The site on this target, a stress responsive A/B barrel domain-containing protein, poses a problem of mixed chemistry. It is mostly helical, with basic and acidic side chains crowded together beside small polar residues, valines and a tyrosine. A binder has to pair those charges and cover the nonpolar surface without burying polar groups that have no partner.

Target sequence: MITHIVFFKLMDRSSRNIEKARDVLLSMSGKIPQLRHLEVGVDVLRSERSYDLALVTKFDSLEDLQAYQAHPVHVDVTKYIASVIESAVAVDYESEI

Starting antibody Fv: VH: QVQLLESGAVLARPGTSVKISCKASGFTFTPRGMHWVKQRPGQGLEWIGGNDPDSDEPMYDPKFQGRVTITADTSTSTVFMELSSLRSEDTAVYYCARESRQSFQYWGQGTLVTVSS VL: DIQMTQSPSSLSASVGDRVTITCKASQDIILGLSWYQQKPEKAPKSLIYYGFLLRDGVPSRFSGSGSGTDYTLTISSLQPEDFATYYCLQSFSPPYTFGGGTKVEIK

Predicted complex (target, then binder):
């Protein structure tokens, strides 16, 4: 199983914009067959090095991750996300479950 | 359950003022996210002003600036709109609305203001 | 100020028809668009927020799409209760502006 994690920092870090970004990311739920797990967390520590949002997703394989990335629903969400973030960082790793 | 209940219809003369109210229930009230919308008979919707979710200070459409005052009384969970120097084109239904998720999710029933000489 | 151009201003349709209504903003509003239904002598009812997300309790035949400046409301199979006037609203930047409305009438 592949775990795909992304941290997002928004250009405008207001609670309203963080809530909007969270809701748009969560809108993928139930719409992408390869997406086995979807979690979107809002940072609660708010430290100097903290990002604003964490996306945690799981896929059966790298092939399924690539299918997710090309899915029209994900493409539309990514267009919005790209327009509102200052930066994003990602980690992709194999996990047992 | 969120409800917005507006004050009753008003008949007013040109040049006078009217103050209408919007009483909220079903949530912890603040003026944040409360807005007013105008609709003339047979016409579309027009935003007058209100408070975004992050501000206790109202903002106004420039078309109404100087004639409209939006206030709140948190002890009674009520938002008010006062419109001064009334004209015939102010004859309309006035809705209060509550913003949620960058949209007006909850609406009052509307208050008809009729301005006639 | 952001101008909202809604089209058509009216349309005639039959029960079961697919109906499409568009709103075009004069600048990018970044999903700051919502859709409303209004029946005669009633307050507007919220249908869609963030351009495409359906409010709880709104039938799944309603959908929103679009991004940037171009947004669309679709009713996939028109029902008798859907004959109403529809409005878009941009609430990205004050002053907030409604589209001119689309009256959906029975054919």

Structures and outcomes alike come from prediction, with no assay behind them. Binder residues carry HC or LC for the heavy or light chain and are numbered sequentially along each chain; unprefixed residues belong to the target.

At the outset, HC P53 rests on R16, HC R101 pairs with E19 and D23, and HC Q102 hydrogen-bonds to K20. LC I30 makes a backbone hydrogen bond to K20 and joins LC L31 against Y80. LC Y50 lies on K20 and D23, and LC F52 on S27. This design is the first running best.

The first mutant combines HC P53->M, HC Q102->N, LC L31->K and LC L53->F, and is predicted to be very detrimental to binding. It cannot be placed reliably on the target, so its contacts are unknown. Shortening HC Q102 could put K20 out of reach, and lysine brings a charge to where LC L31 meets Y80, but neither can be singled out. The starting design stays.

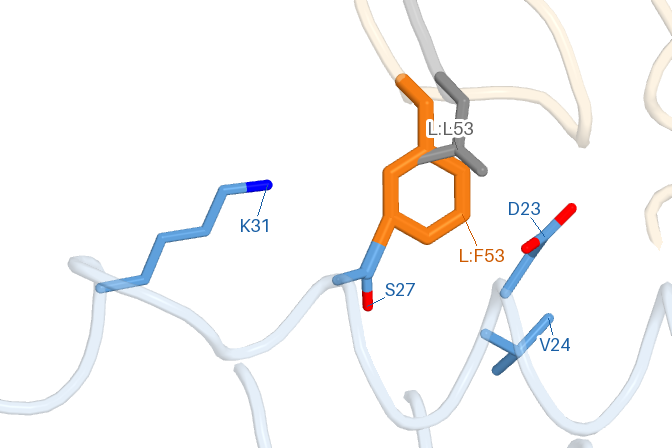
LC L53->F near target D23, V24, S27 and K31, with the old side chain gray, the new one orange and target residues blue. The close-ups each come from a single predicted structure, whose polar contacts are dashed; some don't hold up in repeat predictions, and the text doesn't count them.

Taken alone, the HC R101->K mutant, changed in CDR-H3, is predicted to bind more tightly than the running best. Lysine keeps the salt bridges to E19 and D23 while giving up arginine's packing on them, and LC F52 gains contact with V24. The acidic pair seems satisfied by a compact positive group, which perhaps lets the light chain settle closer. The change is carried forward.

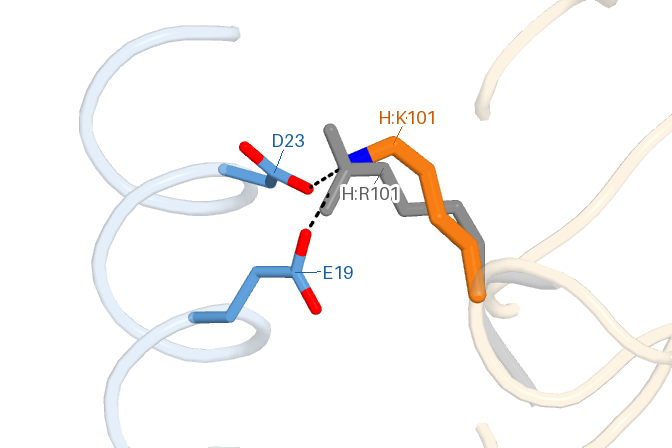
HC R101->K with target E19 and D23.

LC L31->Y with LC G32->N, both in CDR-L1, gives a predicted loss in affinity. The tyrosine extends from Y80 to K79 and S83, and the asparagine hydrogen-bonds to K20, which glycine only grazed. However, LC I30 loses its hold on K20 and Y80, and HC K101 loses its salt bridge to E19. The added bulk appears to shift the interface, and new packing elsewhere does not compensate. Both changes are dropped.

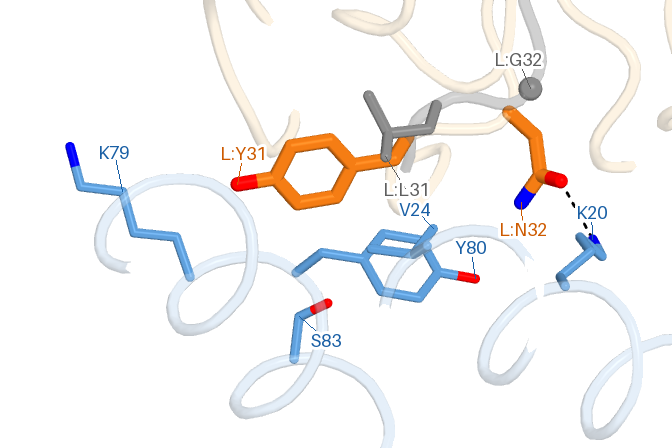
LC L31->Y and LC G32->N with target K20, V24, K79, Y80 and S83.

For LC Y50->F with LC F52->W, computed affinity is far lower than that of the running best. No dependable bound structure emerges. These CDR-L2 rings had covered K20, D23, V24 and S27. The missing hydroxyl may matter beside the charged residues, or tryptophan may be too large for its place; the pair cannot be separated, and neither is kept.

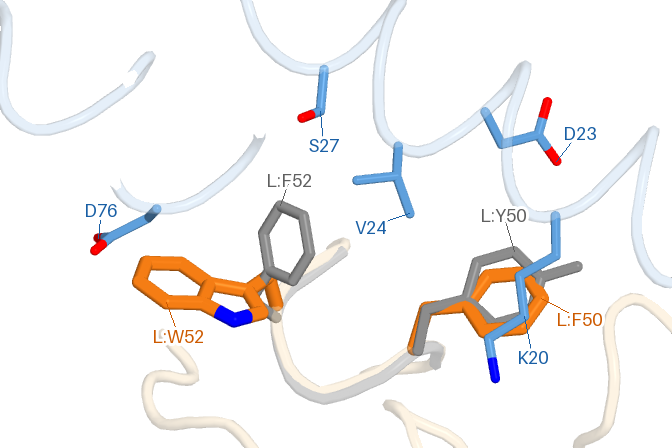
LC Y50->F and LC F52->W laid onto the earlier design's pose, with target K20, D23, V24, S27 and D76.

With LC I30->Y, the modelled grip is about as tight as before. The hydrogen bond to K20 survives, as suits a bond made by the backbone, while the side chain trades Y80 for S83. HC D54 also picks up a hydrogen bond to S15. The exchange looks even, and the running best is unchanged.

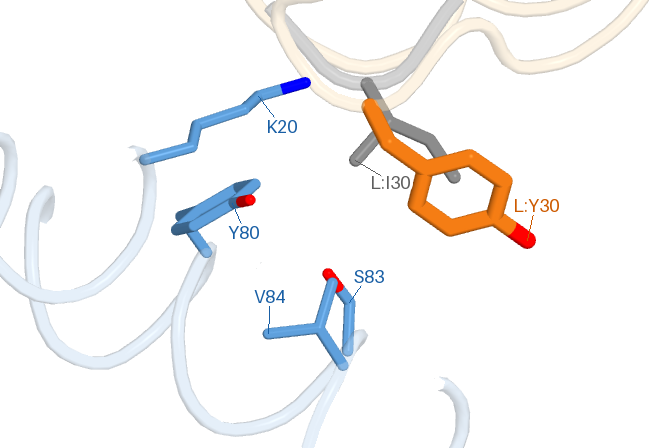
LC I30->Y with target K20, Y80, S83 and V84.

All told, the mutant carrying HC Q102->F, LC L31->F, LC L53->Q and LC Y96->H is expected to bind much more weakly. Its position on the target is unresolved. Phenylalanine cannot replace the hydrogen bond from HC Q102 to K20, and the other changes disturb residues lying against Y80, against D23 and near R16. Any of these could contribute, and all are discarded.

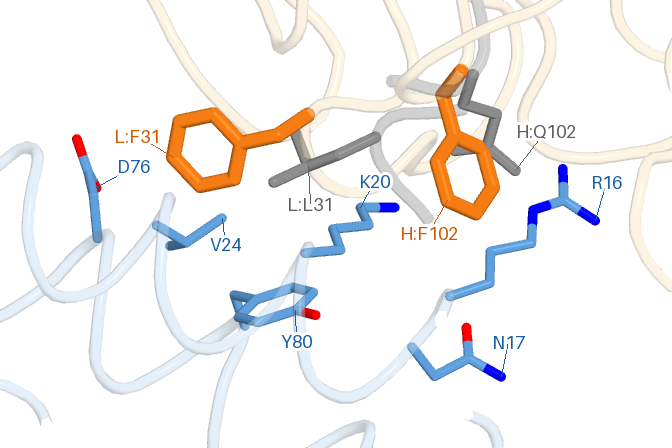
LC L31->F and HC Q102->F with target R16, N17, K20, V24, D76 and Y80.

HC D54->Y with LC I30->L is predicted to be detrimental to binding. In CDR-H2, where aspartate only brushed R16, tyrosine packs on S15 and R16 and hydrogen-bonds to E19. Leucine retains the backbone bond to K20 but loses Y80. That lost packing, or the removal of a negative charge near R16, may outweigh the new contacts. The running best stands.

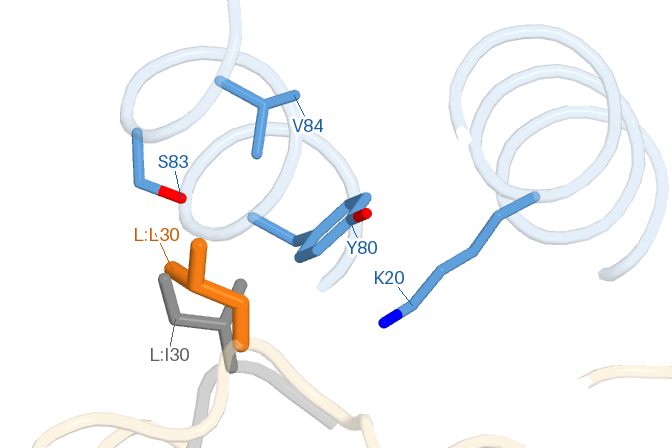
LC I30->L with target K20, Y80, S83 and V84.

The combination of LC I30->L, LC L31->V, LC Y50->K and LC F52->M brings a large predicted loss in affinity. It yields no trustworthy pose. The changes alter both residues that touch Y80, remove both CDR-L2 rings and put a positive charge near K20. The cause could lie anywhere across this light-chain surface, and none of the changes is retained.

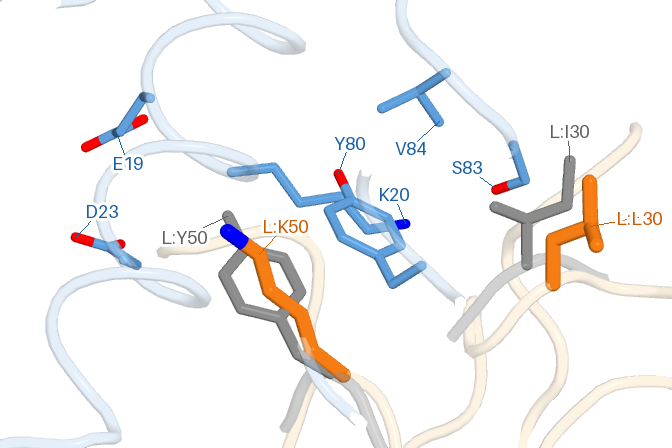
LC I30->L and LC Y50->K laid onto the earlier design's pose, with target E19, K20, D23, Y80, S83 and V84.

For HC P53->E with HC Q102->W, predicted affinity is higher than that of the running best. Tryptophan gives up the hydrogen bond to K20, but packs on R16, N17 and K20 and hydrogen-bonds to the R16 backbone. Glutamate loses proline's contact with R16 and sits near the like charge of E19, while neighboring HC D54 now packs on R16 and bonds to its backbone. Fuller engagement of R16 plausibly explains the gain, though neither change can take sole credit. Both are carried forward.

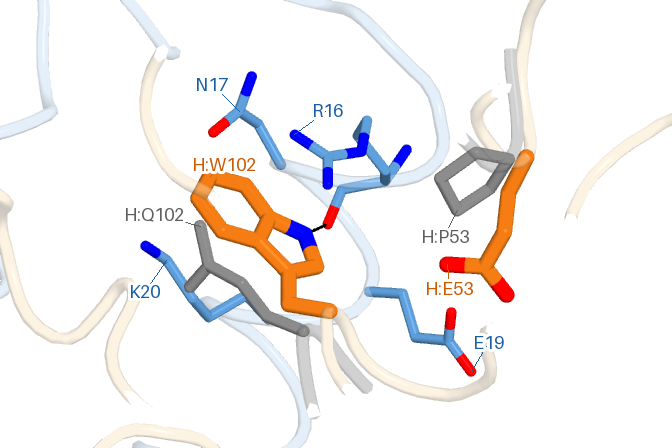
HC Q102->W and HC P53->E with target R16, N17, E19 and K20.

On its own, the HC D52->Q mutant is expected to bind about as tightly as the running best. Aspartate and glutamine each make only glancing contact with R16, so the charge at this CDR-H2 position seems to matter little. The change is not adopted here.

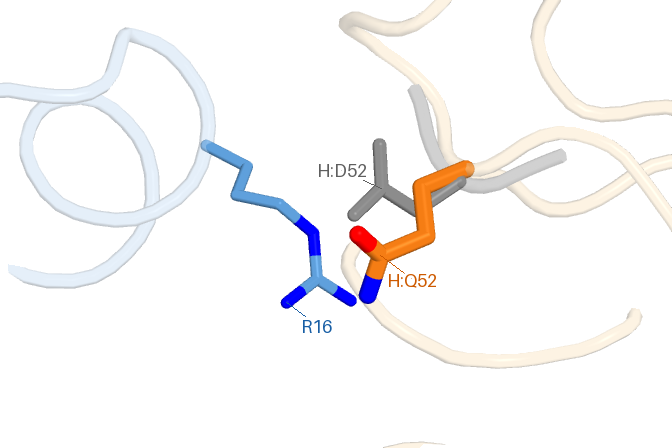
HC D52->Q with target R16.

With HC D52->Q, HC W102->Q, LC I30->Y and LC F92->N together, the computed grip is tighter than before. HC Q102 loses tryptophan's bond to the R16 backbone, but packs on R16 and K20 and hydrogen-bonds to N17 and K20. LC Y30 keeps the backbone bond to K20 and moves from Y80 to S83 and V84. HC Q52 remains marginal, LC N92 skims R16 and K20 where phenylalanine had no stable contact, and HC D54 gains a bond to S15.

HC D52->Q and LC I30->Y were each about neutral alone, so the benefit may come from the other changes or from the combination. A richer polar network around S15 to K20 is a reasonable reading. This mutant becomes the running best.

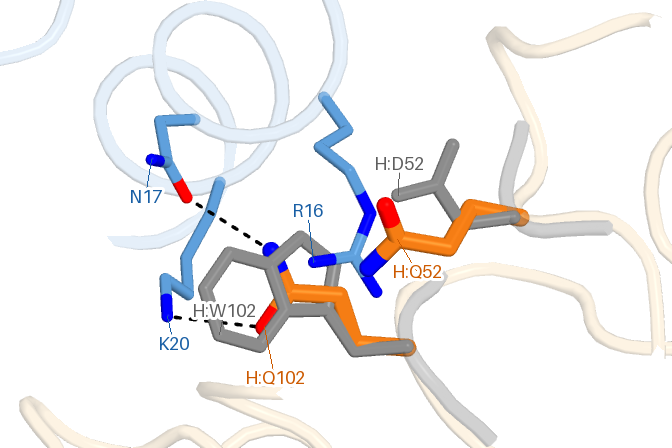
HC W102->Q and HC D52->Q with target R16, N17 and K20.

All told, HC D54->E with LC Y96->M is predicted to bind far more weakly. Glutamate holds on to R16 but loses S15, and methionine, lacking a hydroxyl, loses the CDR-L3 tyrosine's hydrogen bond to R16. The salt bridge from HC E99 to R16 also goes, as do HC Q102's packing on R16 and its bond to N17. The contacts around this arginine appear to depend on one another. Both changes are set aside.

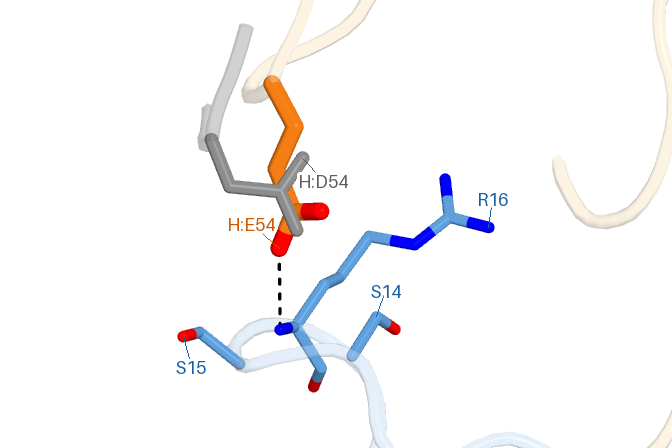
HC D54->E with target S14, S15 and R16.

The set HC D54->N, LC Y30->W, LC Y50->S and LC Y96->I is expected to be very detrimental to binding. No convincing complex is predicted. R16 loses a nearby negative charge and a hydrogen-bonding hydroxyl, serine is too small to cover K20 and D23 as tyrosine did, and a larger ring replaces the one on S83 and V84. The share of each is unknown, and the running best holds.

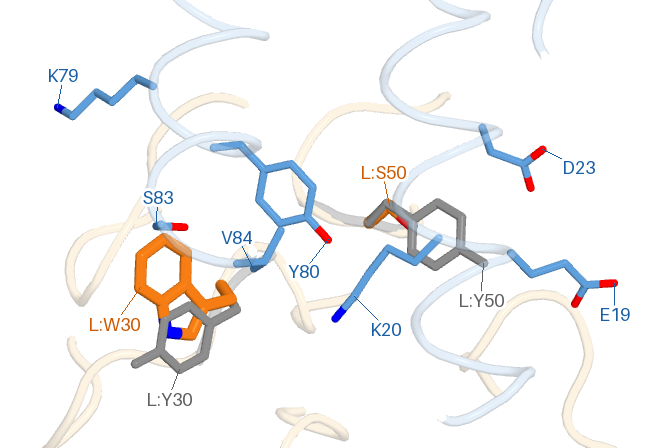
LC Y30->W and LC Y50->S laid onto the earlier design's pose, with target E19, K20, D23, K79, Y80, S83 and V84.

HC E53->S gives essentially no change in predicted affinity. Serine removes the like charge near E19 and lightly touches R16, and HC D54 adds a bond to the S15 backbone. These apparent improvements do not explain the flat result, though it suggests that glutamate is neither essential nor costly here. HC E53 stays.

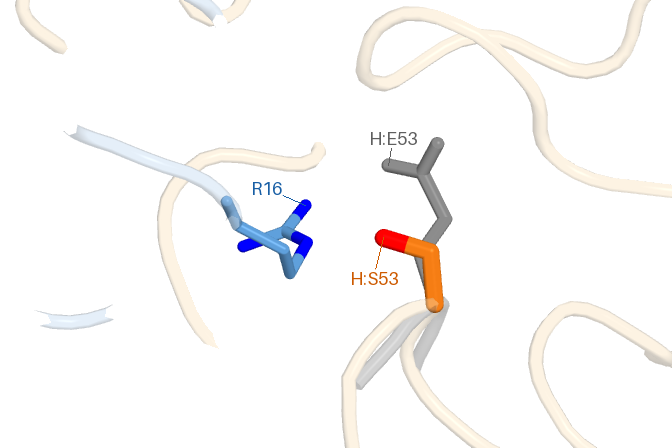
HC E53->S with target R16.

With LC G32->Y, modelled affinity is far lower than that of the running best. Glycine had only grazed K20, yet this change alone leaves no reliable pose. The position probably lacks room for a ring, or needs glycine's backbone freedom. Either would also fit the earlier loss with asparagine there. Glycine is kept.

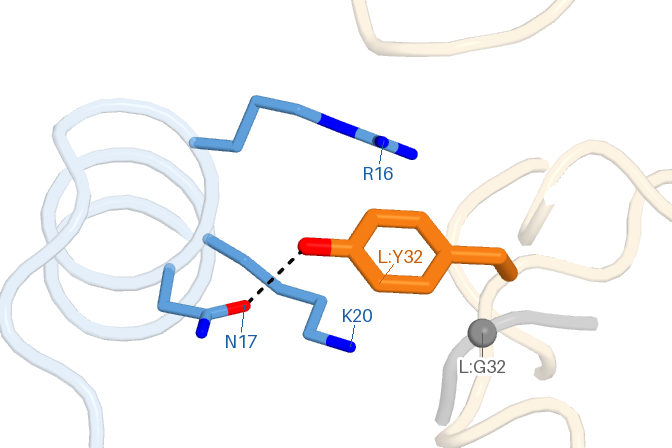
LC G32->Y with target R16, N17 and K20.

The overall best carries HC D52->Q, HC P53->E, HC R101->K, LC I30->Y and LC F92->N, with HC Q102 back to its starting identity. It is predicted to bind far better than the start, through a confidently modelled interface.

Final design: VH: QVQLLESGAVLARPGTSVKISCKASGFTFTPRGMHWVKQRPGQGLEWIGGNQEDSDEPMYDPKFQGRVTITADTSTSTVFMELSSLRSEDTAVYYCARESKQSFQYWGQGTLVTVSS VL: DIQMTQSPSSLSASVGDRVTITCKASQDIYLGLSWYQQKPEKAPKSLIYYGFLLRDGVPSRFSGSGSGTDYTLTISSLQPEDFATYYCLQSNSPPYTFGGGTKVEIK

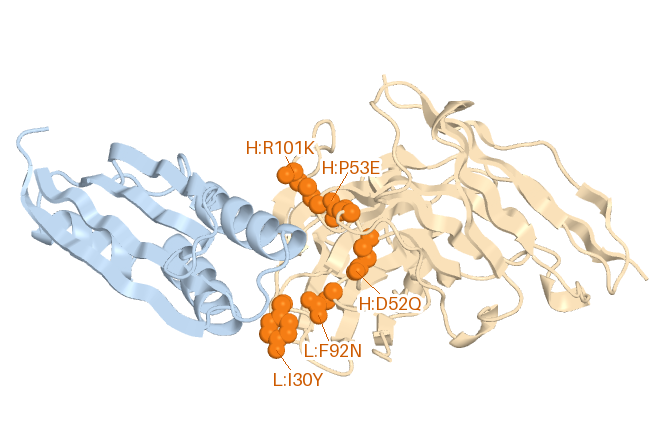
The whole final complex, with the target pale blue, the binder pale orange and side chains that differ from the start as orange spheres.

The predictions favor a binder built around R16 and K20. R16 takes a salt bridge from HC E99, hydrogen bonds from LC Y96 and the LC S91 backbone, and packing from HC D54, a short acid that also bonds to S15 and the R16 backbone. HC position 102 suits a side chain that both packs and hydrogen-bonds: tryptophan works in one setting, and glutamine in the final design bonds to N17 and K20. At HC position 101, lysine is favored over arginine; it ends up paired with D23, although close to the like charge of R22.

On the light chain, the predictions favor LC Y50 over K20 and D23, LC F52 on V24 and S27, and LC L31 against Y80. LC position 30 supplies a backbone bond to K20 and accepts isoleucine or tyrosine. HC positions 52 and 53 look more tolerant. The clearest thing to avoid is bulk at LC G32. Every mutant that replaces HC D54, LC L31, LC Y50, LC F52 or LC Y96 also fares worse, though always in company with other changes. Above all, the predictions discourage adding local contacts at the expense of the network around R16 and K20.